# Mutating a minibinder against Pseudomonas CsrA

The binder covered a largely helical surface of its target, the translational regulator CsrA from Pseudomonas. One target helix offered a shallow, nonpolar face of alanines, a glycine and a phenylalanine, and ended in a cluster of acidic residues. Beside it lay a glycine-rich loop and the start of another helix.

Target sequence: MLCLSRRRGETIRVGHDIRIVVLEISEHQVRIGVAAPNSVTVHREEIYWRIQDDKMPESTTGNDLKALNGLIFALGAALDCEEVQGDAADELRAELATLKAQAASPRPKLEIIQATARSISSIAAGNILGGLEKPHIQTLLALAGTPVGD

Starting binder, a helical protein of 91 residues: GLSFRERALRRAAETDDPEKAERYREQAAAADEFLAESPRRQRRLLREKRRELAKYLRNPPETEEQQRRYLKQYSIYVGYFRALEELERAQ

The two are predicted to dock like this:
Amino acid sequence: MLCLSRRRGETIRVGHDIRIVVLEISEHQVRIGVAAPNSVTVHREEIYWRIQDDKMPESTTGNDLKALNGLIFALGAALDCEEVQGDAADELRAELATLKAQAASPRPKLEIIQATARSISSIAAGNILGGLEKPHIQTLLALAGTPVGD
Amino acid sequence: GLSFRERALRRAAETDDPEKAERYREQAAAADEFLAESPRRQRRLLREKRRELAKYLRNPPETEEQQRRYLKQYSIYVGYFRALEELERAQ
Repeated sequence: MLCLSRRRGETIRVGHDIRIVVLEISEHQVRIGVAAPNSVTVHREEIYWRIQDDKMPESTTGNDLKALNGLIFALGAALDCEEVQGDAADELRAELATLKAQAASPRPKLEIIQATARSISSIAAGNILGGLEKPHIQTLLALAGTPVGD
Repeated sequence: GLSFRERALRRAAETDDPEKAERYREQAAAADEFLAESPRRQRRLLREKRRELAKYLRNPPETEEQQRRYLKQYSIYVGYFRALEELERAQ
């Protein structure tokens, strides 16, 4: 492991395109700047772990019916296990029924799936649904964000 | 008012469905487990449980056994998540 000593304002160069700068040194922390090309990702270690966790499902298109069925089951589990009550719960149940109908269809309508997924994502964002965490929300956003004919 | 753990145990006592009652008790037990851990361990518990649940997005549970396993893991996650939420409100 290479060990270097640097003072405030001093730089470490990593290859040709990456610079690490000591911006400030205090009793409790060091403030560090990283200059890197857009092709090089830079994250705090704990954020890097969160990003890797979010990538655990393999990448898919917005037409993946297996992912839709997984989402339908997960939403059903959330409604069954959670304290979701009132109009938000009733609306979420209605949207879930719409997704189930599309998943059972011999010709699912992508536009209906996308509109329903956007609605569910909006309800989830406005409510604390303990089971709709990052992987489920990312699936909803992927379905909602897939362009419909442009 | 009541903690999430106390609400979960109350719901377990109030429901007629024995499978729902078991899931509420699992939520309460998971909250207790989570609260007994350090902040670093708490973050790890949540991360690993989210990853475990995410596997089902591509491979939905099809058999009753797979569905029960998912619901158990989800109940544990709910317990972890709600315990963390209460810790953050207390700060």

All structures and binding effects described here were predicted by computation, and none was measured.

At the start, binder helix 4 lay along the target from Phe73 to Glu82 and also reached the loop at Gly130. Binder helix 3 met target Glu133, Pro135 and His136, while helices 1 and 2 directed basic side chains at target Asp80 and Glu83. Each variant was made from the running best, initially the starting design, and compared with it. All mutations were in the binder.

1. Phe81Asn replaced a helix 4 ring that rested on target Gly130 with a small, polar amide. The mutation was predicted to be strongly unfavorable for binding, and was discarded. The variant could not be placed reliably on the target, which suggested that the starting interface had too little support elsewhere to spare this contact.

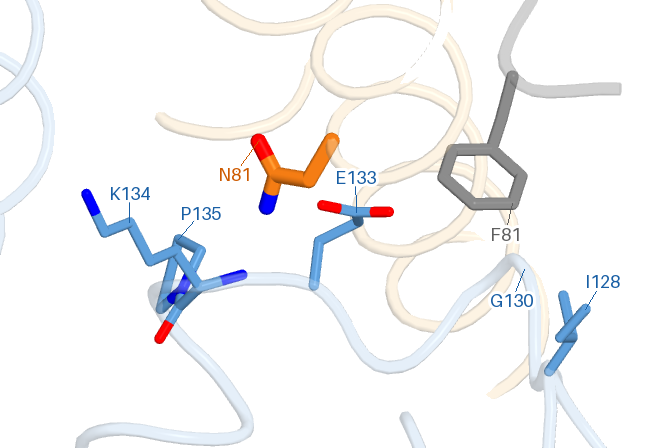
Phe81Asn laid onto the earlier pose, with the old side chain in gray, the new one in orange, and target residues including Ile128, Gly130 and Glu133 in blue. Only one of the repeated predictions is pictured each time, with dashes for its possible hydrogen bonds; only those that persist from model to model count as bonds in the text.

2. Arg51His + Lys55Glu changed two helix 3 residues that had no lasting contact with the target. What the pair did, in the prediction, was reduce binding, so the starting design stayed. The binder shifted: its Arg11 traded a salt bridge with target Glu83 for one with Glu82, and its Tyr24 replaced its Tyr74 in hydrogen bonding to that glutamate. Losing positive charge may have been costly against an acidic site, but any such effect was indirect.

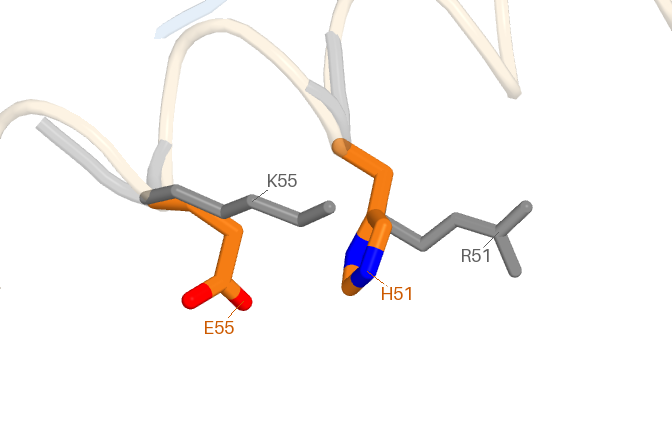
Arg51His + Lys55Glu, with the old binder laid onto the new pose and no target residue near enough to draw.

3. Leu57Val + Gln67Asn shortened a helix 3 side chain lying against target Pro135 and His136, and a helix 4 side chain lying against target Phe73. The prediction flagged a possible large loss of affinity, and the pair was dropped. No dependable bound arrangement emerged. Shortening both may have loosened separate parts of the interface at once, though neither mutation could be blamed individually.

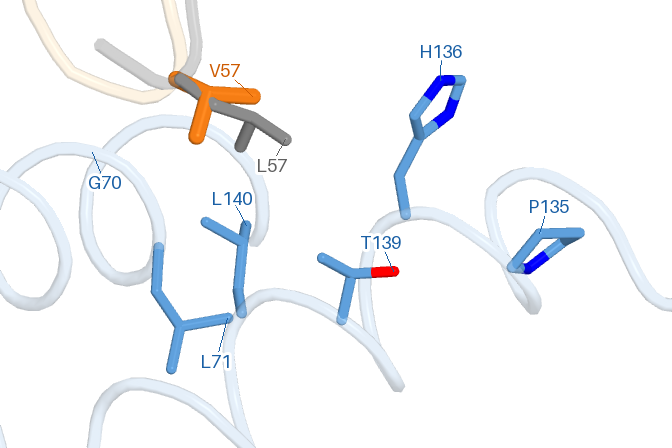
Leu57Val beside target Gly70, Leu71, Pro135 and His136.

4. Arg11Asn + Leu71Ile replaced the helix 1 arginine that formed a salt bridge with target Glu83, and reshaped a helix 4 side chain touching target Ala77. Bearing these mutations, the binder was predicted to bind more strongly, and it became the running best. Its Asn11 made no steady contact, while its Ile71 still met Ala77. In a shifted pose, binder Arg23 hydrogen bonded to the backbone of target Asp80 and binder Tyr24 to target Glu82, whereas binder Tyr74 and Tyr77 lost their bonds to target Glu82 and Glu133. The gain may have come from this reseating, and could not be assigned to either mutation.

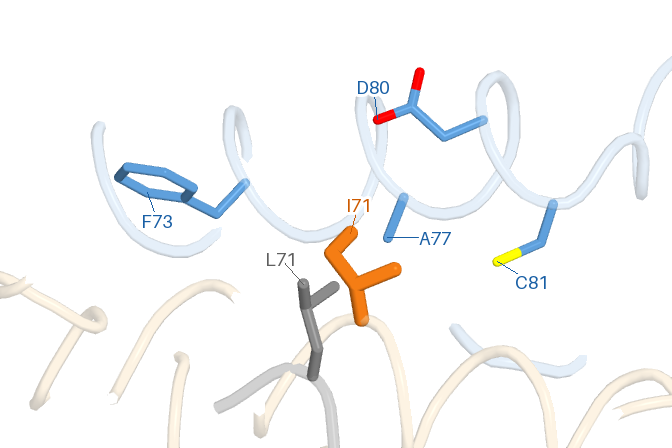
Leu71Ile beside target Phe73, Ala77, Asp80 and Cys81.

5. Arg58Asn + Tyr77Leu altered a loop arginine touching target Ala67, and a helix 4 tyrosine that covered target Gly130 and Gly131 and hydrogen bonded to the Gly130 backbone. With both introduced, the computed verdict was essentially no change, and variant 4 remained the running best. Binder Asn58 only grazed the target, but Leu77 still covered both glycines. Binder Arg50 took up a bond to the Gly130 backbone, perhaps compensating for the tyrosine.

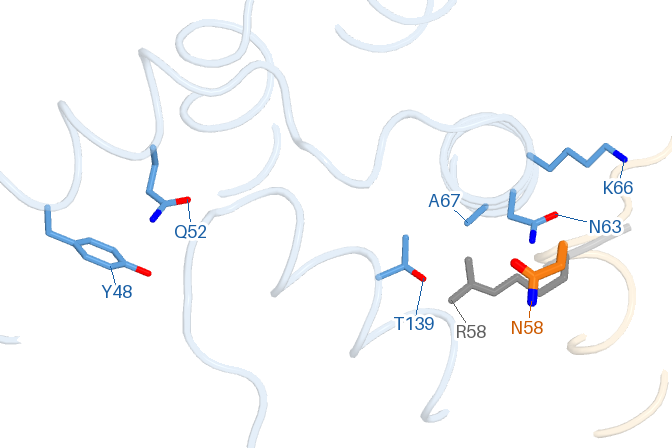
Arg58Asn beside target Asn63, Lys66 and Ala67.

6. Arg58His + Gln67Leu changed the residues that leaned on target Ala67 and Phe73, respectively. The combination was modelled as unfavorable for binding and was not kept. Binder Leu67 still met Phe73, while binder His58 scarcely reached target Lys66 and Ala67. Because asparagine at position 58 had made similarly faint contact without an overall penalty, the loss of the glutamine's polar amide was a plausible, unproven cause.

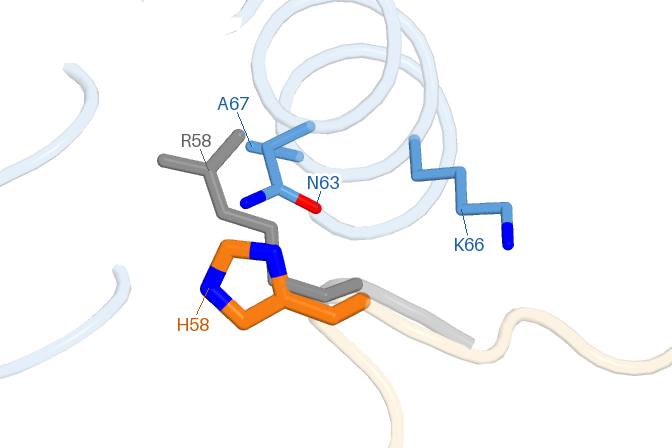
Arg58His near target Asn63, Lys66 and Ala67, with the old binder laid onto the new pose.

7. Arg58Tyr + Phe81Asn replaced the arginine on target Ala67 and the phenylalanine that by now rested on target Ile128. The predicted effect was to boost binding, and this variant became the running best. Binder Tyr58 lay against target Asn63 and Ala67, binder Pro60 gained contact with target Lys66, and binder Asn81 had no steady partner. Since Phe81Asn alone had fared badly in variant 1, the broad tyrosine ring may have supplied an alternative anchor, although the background had also changed.

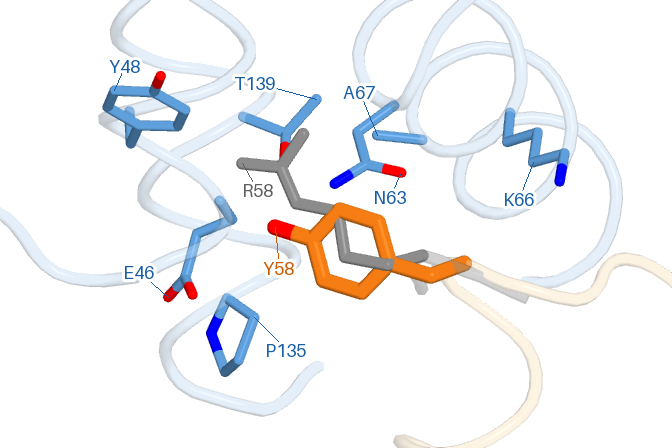
Arg58Tyr beside target Asn63, Lys66, Ala67 and Pro135.

8. Leu57Ala + Tyr77Leu trimmed a leucine lodged among target Ala67, Gly70, Leu71, Pro135 and His136, and replaced the tyrosine on target Gly130 and Gly131. The prediction flagged the pair as possibly making no difference to affinity, so variant 7 stayed. Binder Ala57 retained only Pro135 and His136, and binder Leu77 met target Gly131 and Glu133. Binder Tyr58 now also reached Pro135, which may have offset the lost leucine surface.

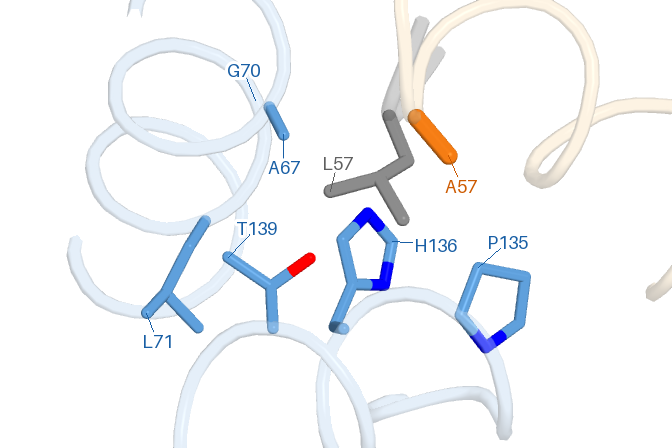
Leu57Ala among target Ala67, Gly70, Leu71, Pro135 and His136.

9. Tyr58Arg + Tyr70Phe restored arginine where tyrosine had met target Asn63 and Ala67, and removed the hydroxyl from a helix 4 ring lying on target Phe73, Ala74 and Ala77. So mutated, the binder was expected to bind much less strongly, and it was set aside. Its position on the target was uncertain. As in variant 1, the binder combined Arg58 with Asn81, so the lack of a ring at either position offered an explanation, though the hydroxyl may also have mattered.

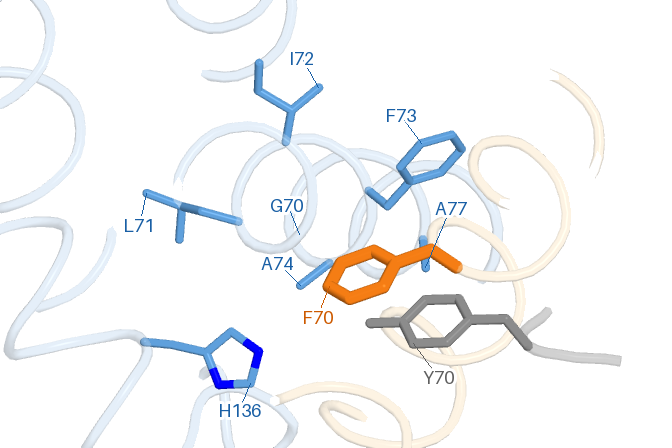
Tyr70Phe laid onto the earlier pose, near target Phe73, Ala74, Ala77 and His136.

10. Tyr58Glu + Tyr74Leu removed the same loop tyrosine and a helix 4 tyrosine that spanned target Ala77, Ala78 and Cys81 and hydrogen bonded to target Glu83. The computed verdict for binding was severe impairment, leaving the running best unchanged. No trustworthy complex was obtained. Glutamate probably suited the surface at target Ala67 poorly, and leucine lacked tyrosine's reach and hydroxyl, but the two effects could not be separated.

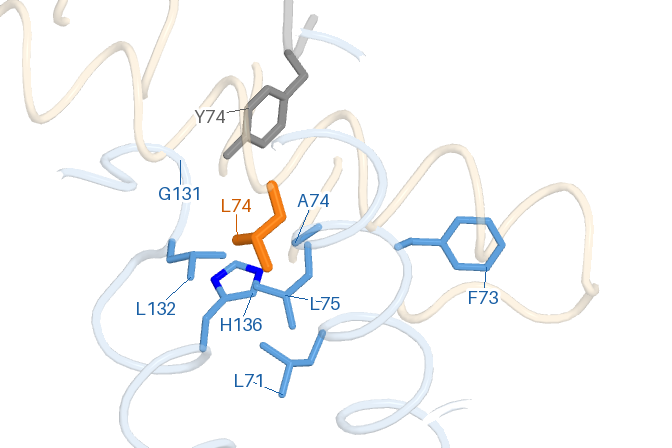
Tyr74Leu laid onto the earlier pose, near target Ala74, Gly131, Leu132 and His136.

11. Leu53Tyr enlarged a helix 3 residue that only brushed target His136. It was predicted to be highly unfavorable for binding and was rejected. The new ring made just glancing contact with target Gly131 and His136. Binder Ala54 and Leu57 lost touch with target Glu133 and Leu71, respectively, although binder Tyr77 and Asn81 gained hydrogen bonds to the target loop. The extra bulk may have unsettled helix 3, but the contacts did not explain so large a loss.

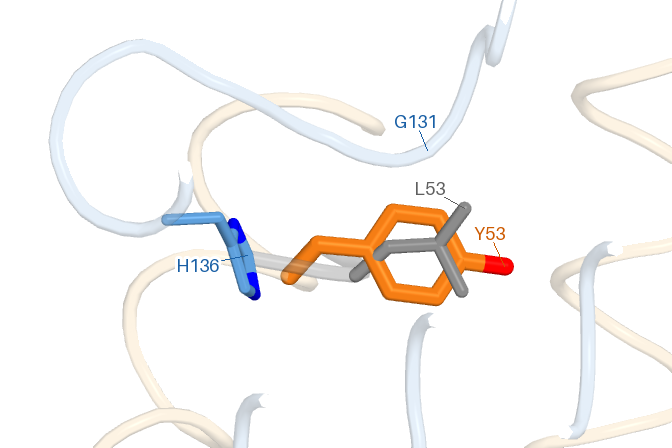
Leu53Tyr beside target Gly131 and His136.

12. Tyr77Pro replaced the helix 4 tyrosine that covered target Gly130 and Gly131 and bonded to the Gly130 backbone. What it did, according to the model, was boost binding, and the variant became the running best. Proline still met both glycines. Binder Leu53 now reached target Gly131, and binder Tyr74 bonded to that glycine's backbone and touched target Leu132, although binder Gln27, Ala54 and Ile71 lost contacts. Proline usually strains a helix, but here its compact ring may have let the target loop approach neighboring side chains.

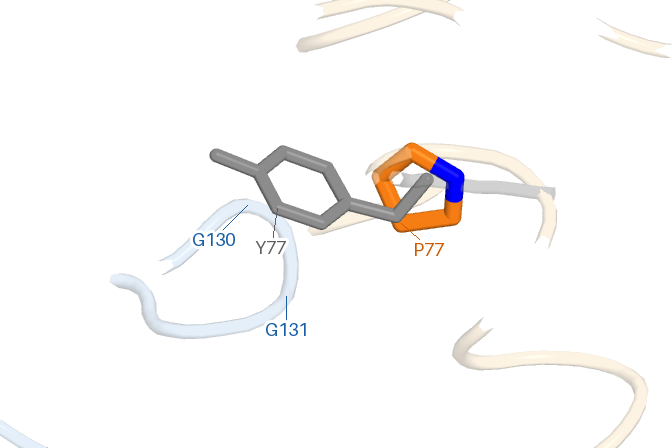
Tyr77Pro near target Gly130 and Gly131, with the old binder laid onto the new pose.

13. Leu57Tyr + Ser75Asp enlarged the leucine bridging target Ala67, Gly70, Leu71, Pro135 and His136, and charged a helix 4 position that grazed target Cys81. The prediction flagged a possible steep fall in affinity, and neither mutation was kept. Binder Tyr57 retained only His136, Asp75 remained marginal, and binder Tyr74 lost target Leu132. The ring was perhaps too large for the space between the target helices, and the aspartate may have been repelled by the nearby acidic cluster.

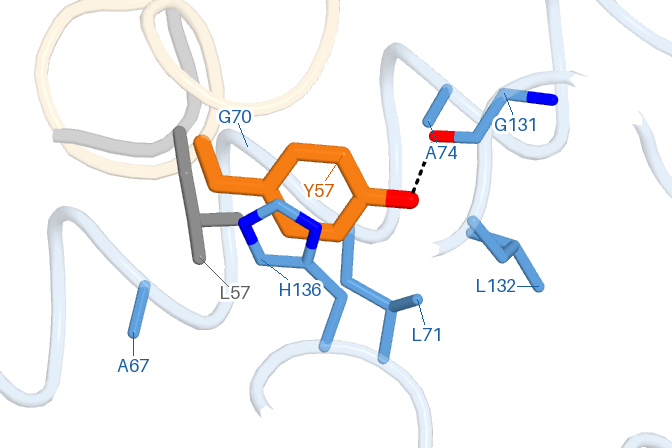
Leu57Tyr among target Ala67, Gly70, Leu71 and His136.

14. Tyr24Leu removed a helix 2 tyrosine that hydrogen bonded to target Glu82. Bearing this mutation, the binder was predicted to bind with about the same strength, and variant 12 stayed. The leucine made no lasting contact, binder Tyr74 lost target Cys81, and binder Arg82 gained a bond to the backbone of target Glu82. The original bond was probably worth little, as is common where water can compete for polar groups.

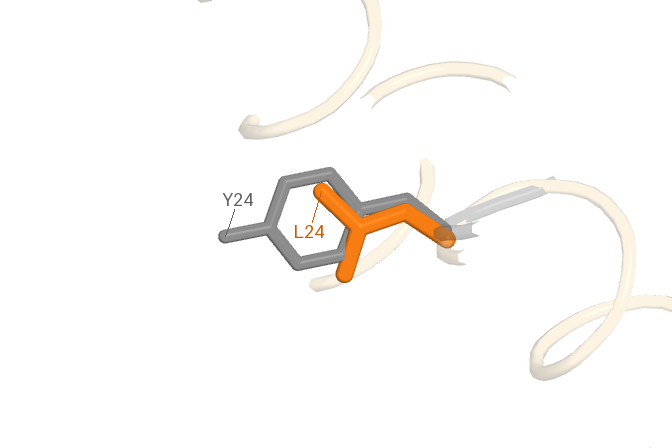
Tyr24Leu, with the old binder laid onto the new pose and no target residue near enough to draw.

15. Tyr58Gln + Arg82Asn replaced the loop ring, now against target Lys66 and Ala67, and a helix 4 arginine at the fringe of target Glu82 and Glu83. With these introduced, the predicted verdict was impairment, and the running best stood. Binder Gln58 only skimmed the target, Asn82 had no steady contact, and binder Pro60 left target Phe73. Looser loop packing, weaker attraction to the acidic cluster, or both could have been responsible.

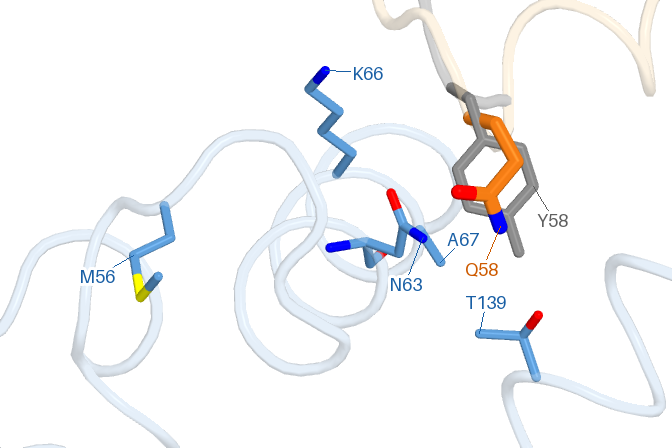
Tyr58Gln beside target Asn63, Lys66 and Ala67.

16. Pro60Asn + Tyr74Asn changed a loop proline resting on target Asn69 and Phe73, and the tyrosine that stretched from target Ala77, Ala78 and Cys81 to Leu132, hydrogen bonding to target Glu83 and Gly131. The pair was computed to be very unfavorable for binding and was discarded. No binding mode could be assigned with confidence. Asparagine was probably too short to bridge the target's helix and loop, and losing proline may have slackened the binder's own loop.

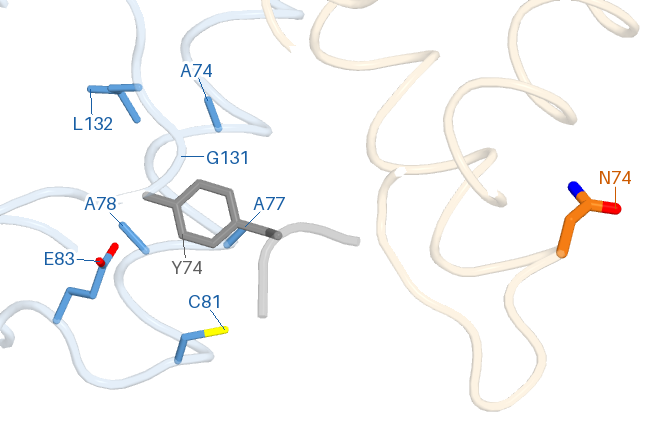
Tyr74Asn laid onto the earlier pose, near target Ala77, Ala78, Cys81, Glu83, Gly131 and Leu132.

17. Ala54Leu + Tyr74His enlarged a helix 3 alanine just within reach of target Glu133 and His136, and gave the bridging tyrosine's place to a smaller, more polar ring. Their modelled effect was to reduce binding sharply, and they were not carried forward. The complex was too uncertain to interpret. Histidine may have lacked the necessary span, or leucine may have crowded the target.

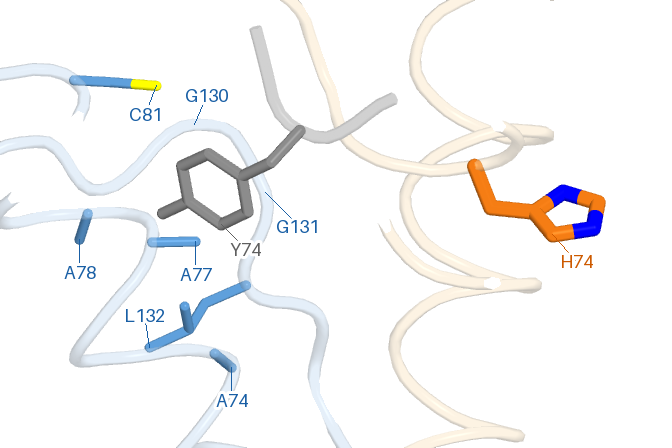
Tyr74His laid onto the earlier pose, near target Ala77, Ala78, Cys81 and Gly131.

18. Leu53Ser + Tyr74Thr put small, polar side chains in place of the leucine on target Gly131 and the tyrosine linking that glycine to the target's alanine-rich helix. The prediction flagged a possible major loss of affinity, and the running best was retained. The binder found no well-defined seat, plausibly because both mutations stripped nonpolar surface from beside the same target loop.

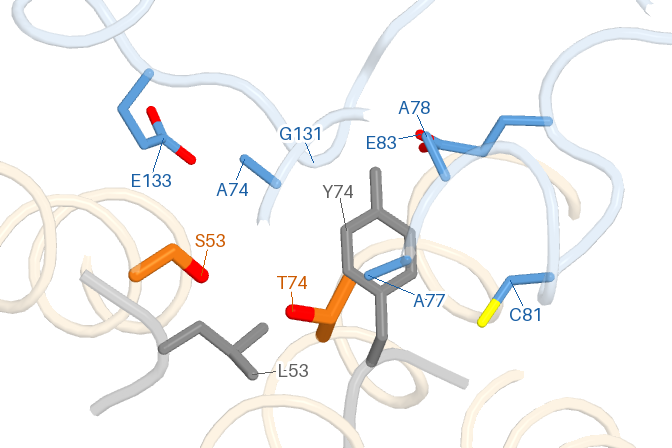
Leu53Ser + Tyr74Thr with target Ala77, Ala78, Cys81, Glu83 and Gly131.

The best design overall was variant 12, carrying Arg11Asn + Arg58Tyr + Leu71Ile + Tyr77Pro + Phe81Asn. It was predicted to bind far better than the starting design, and its interface was modelled with confidence.

Final sequence: GLSFRERALRNAAETDDPEKAERYREQAAAADEFLAESPRRQRRLLREKRRELAKYLYNPPETEEQQRRYIKQYSIPVGYNRALEELERAQ

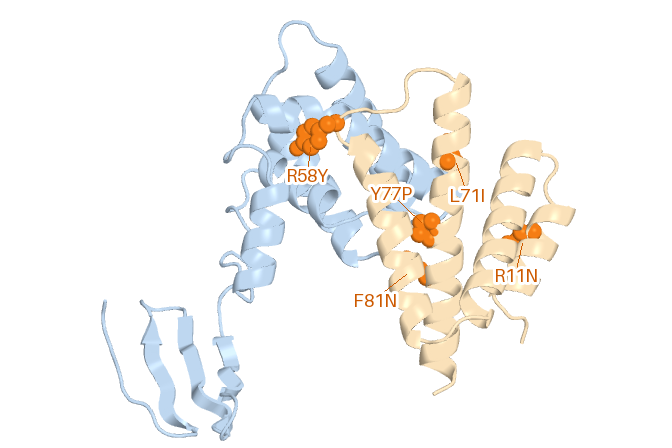
The final complex, with the target in pale blue, the binder in pale orange, and side chains that differ from the start as orange spheres.

For this target, the predictions favored rings and nonpolar side chains laid across its alanines and glycines. Binder Tyr74 appeared central, joining the target's helix to its loop through both packing and hydrogen bonds. Every variant lacking it fared far worse, though each carried a second mutation. Binder Pro60, Pro61 and Gln67 surrounded target Phe73, while binder Tyr70 and Val78 continued the cover along target Ala74, Ala77 and Cys81. Binder Lys20 and Arg23 supplied positive charge opposite target Glu82 and Asp80, whereas the hydrogen bond from binder Tyr24 was dispensable.

The predictions also favored compact proline at binder position 77, against the target glycines, and tyrosine at position 58, against target Lys66 and Ala67, at least when binder position 81 had no ring. Leucine suited binder positions 53 and 57, with alanine tolerated at 57 in one pairing. They argued directly against tyrosine at 53. On the weaker evidence of paired mutations, they also argued against added bulk at 54 or 57, replacing Gln67, shrinking Tyr74, and adding negative charge to a binder facing this acidic site.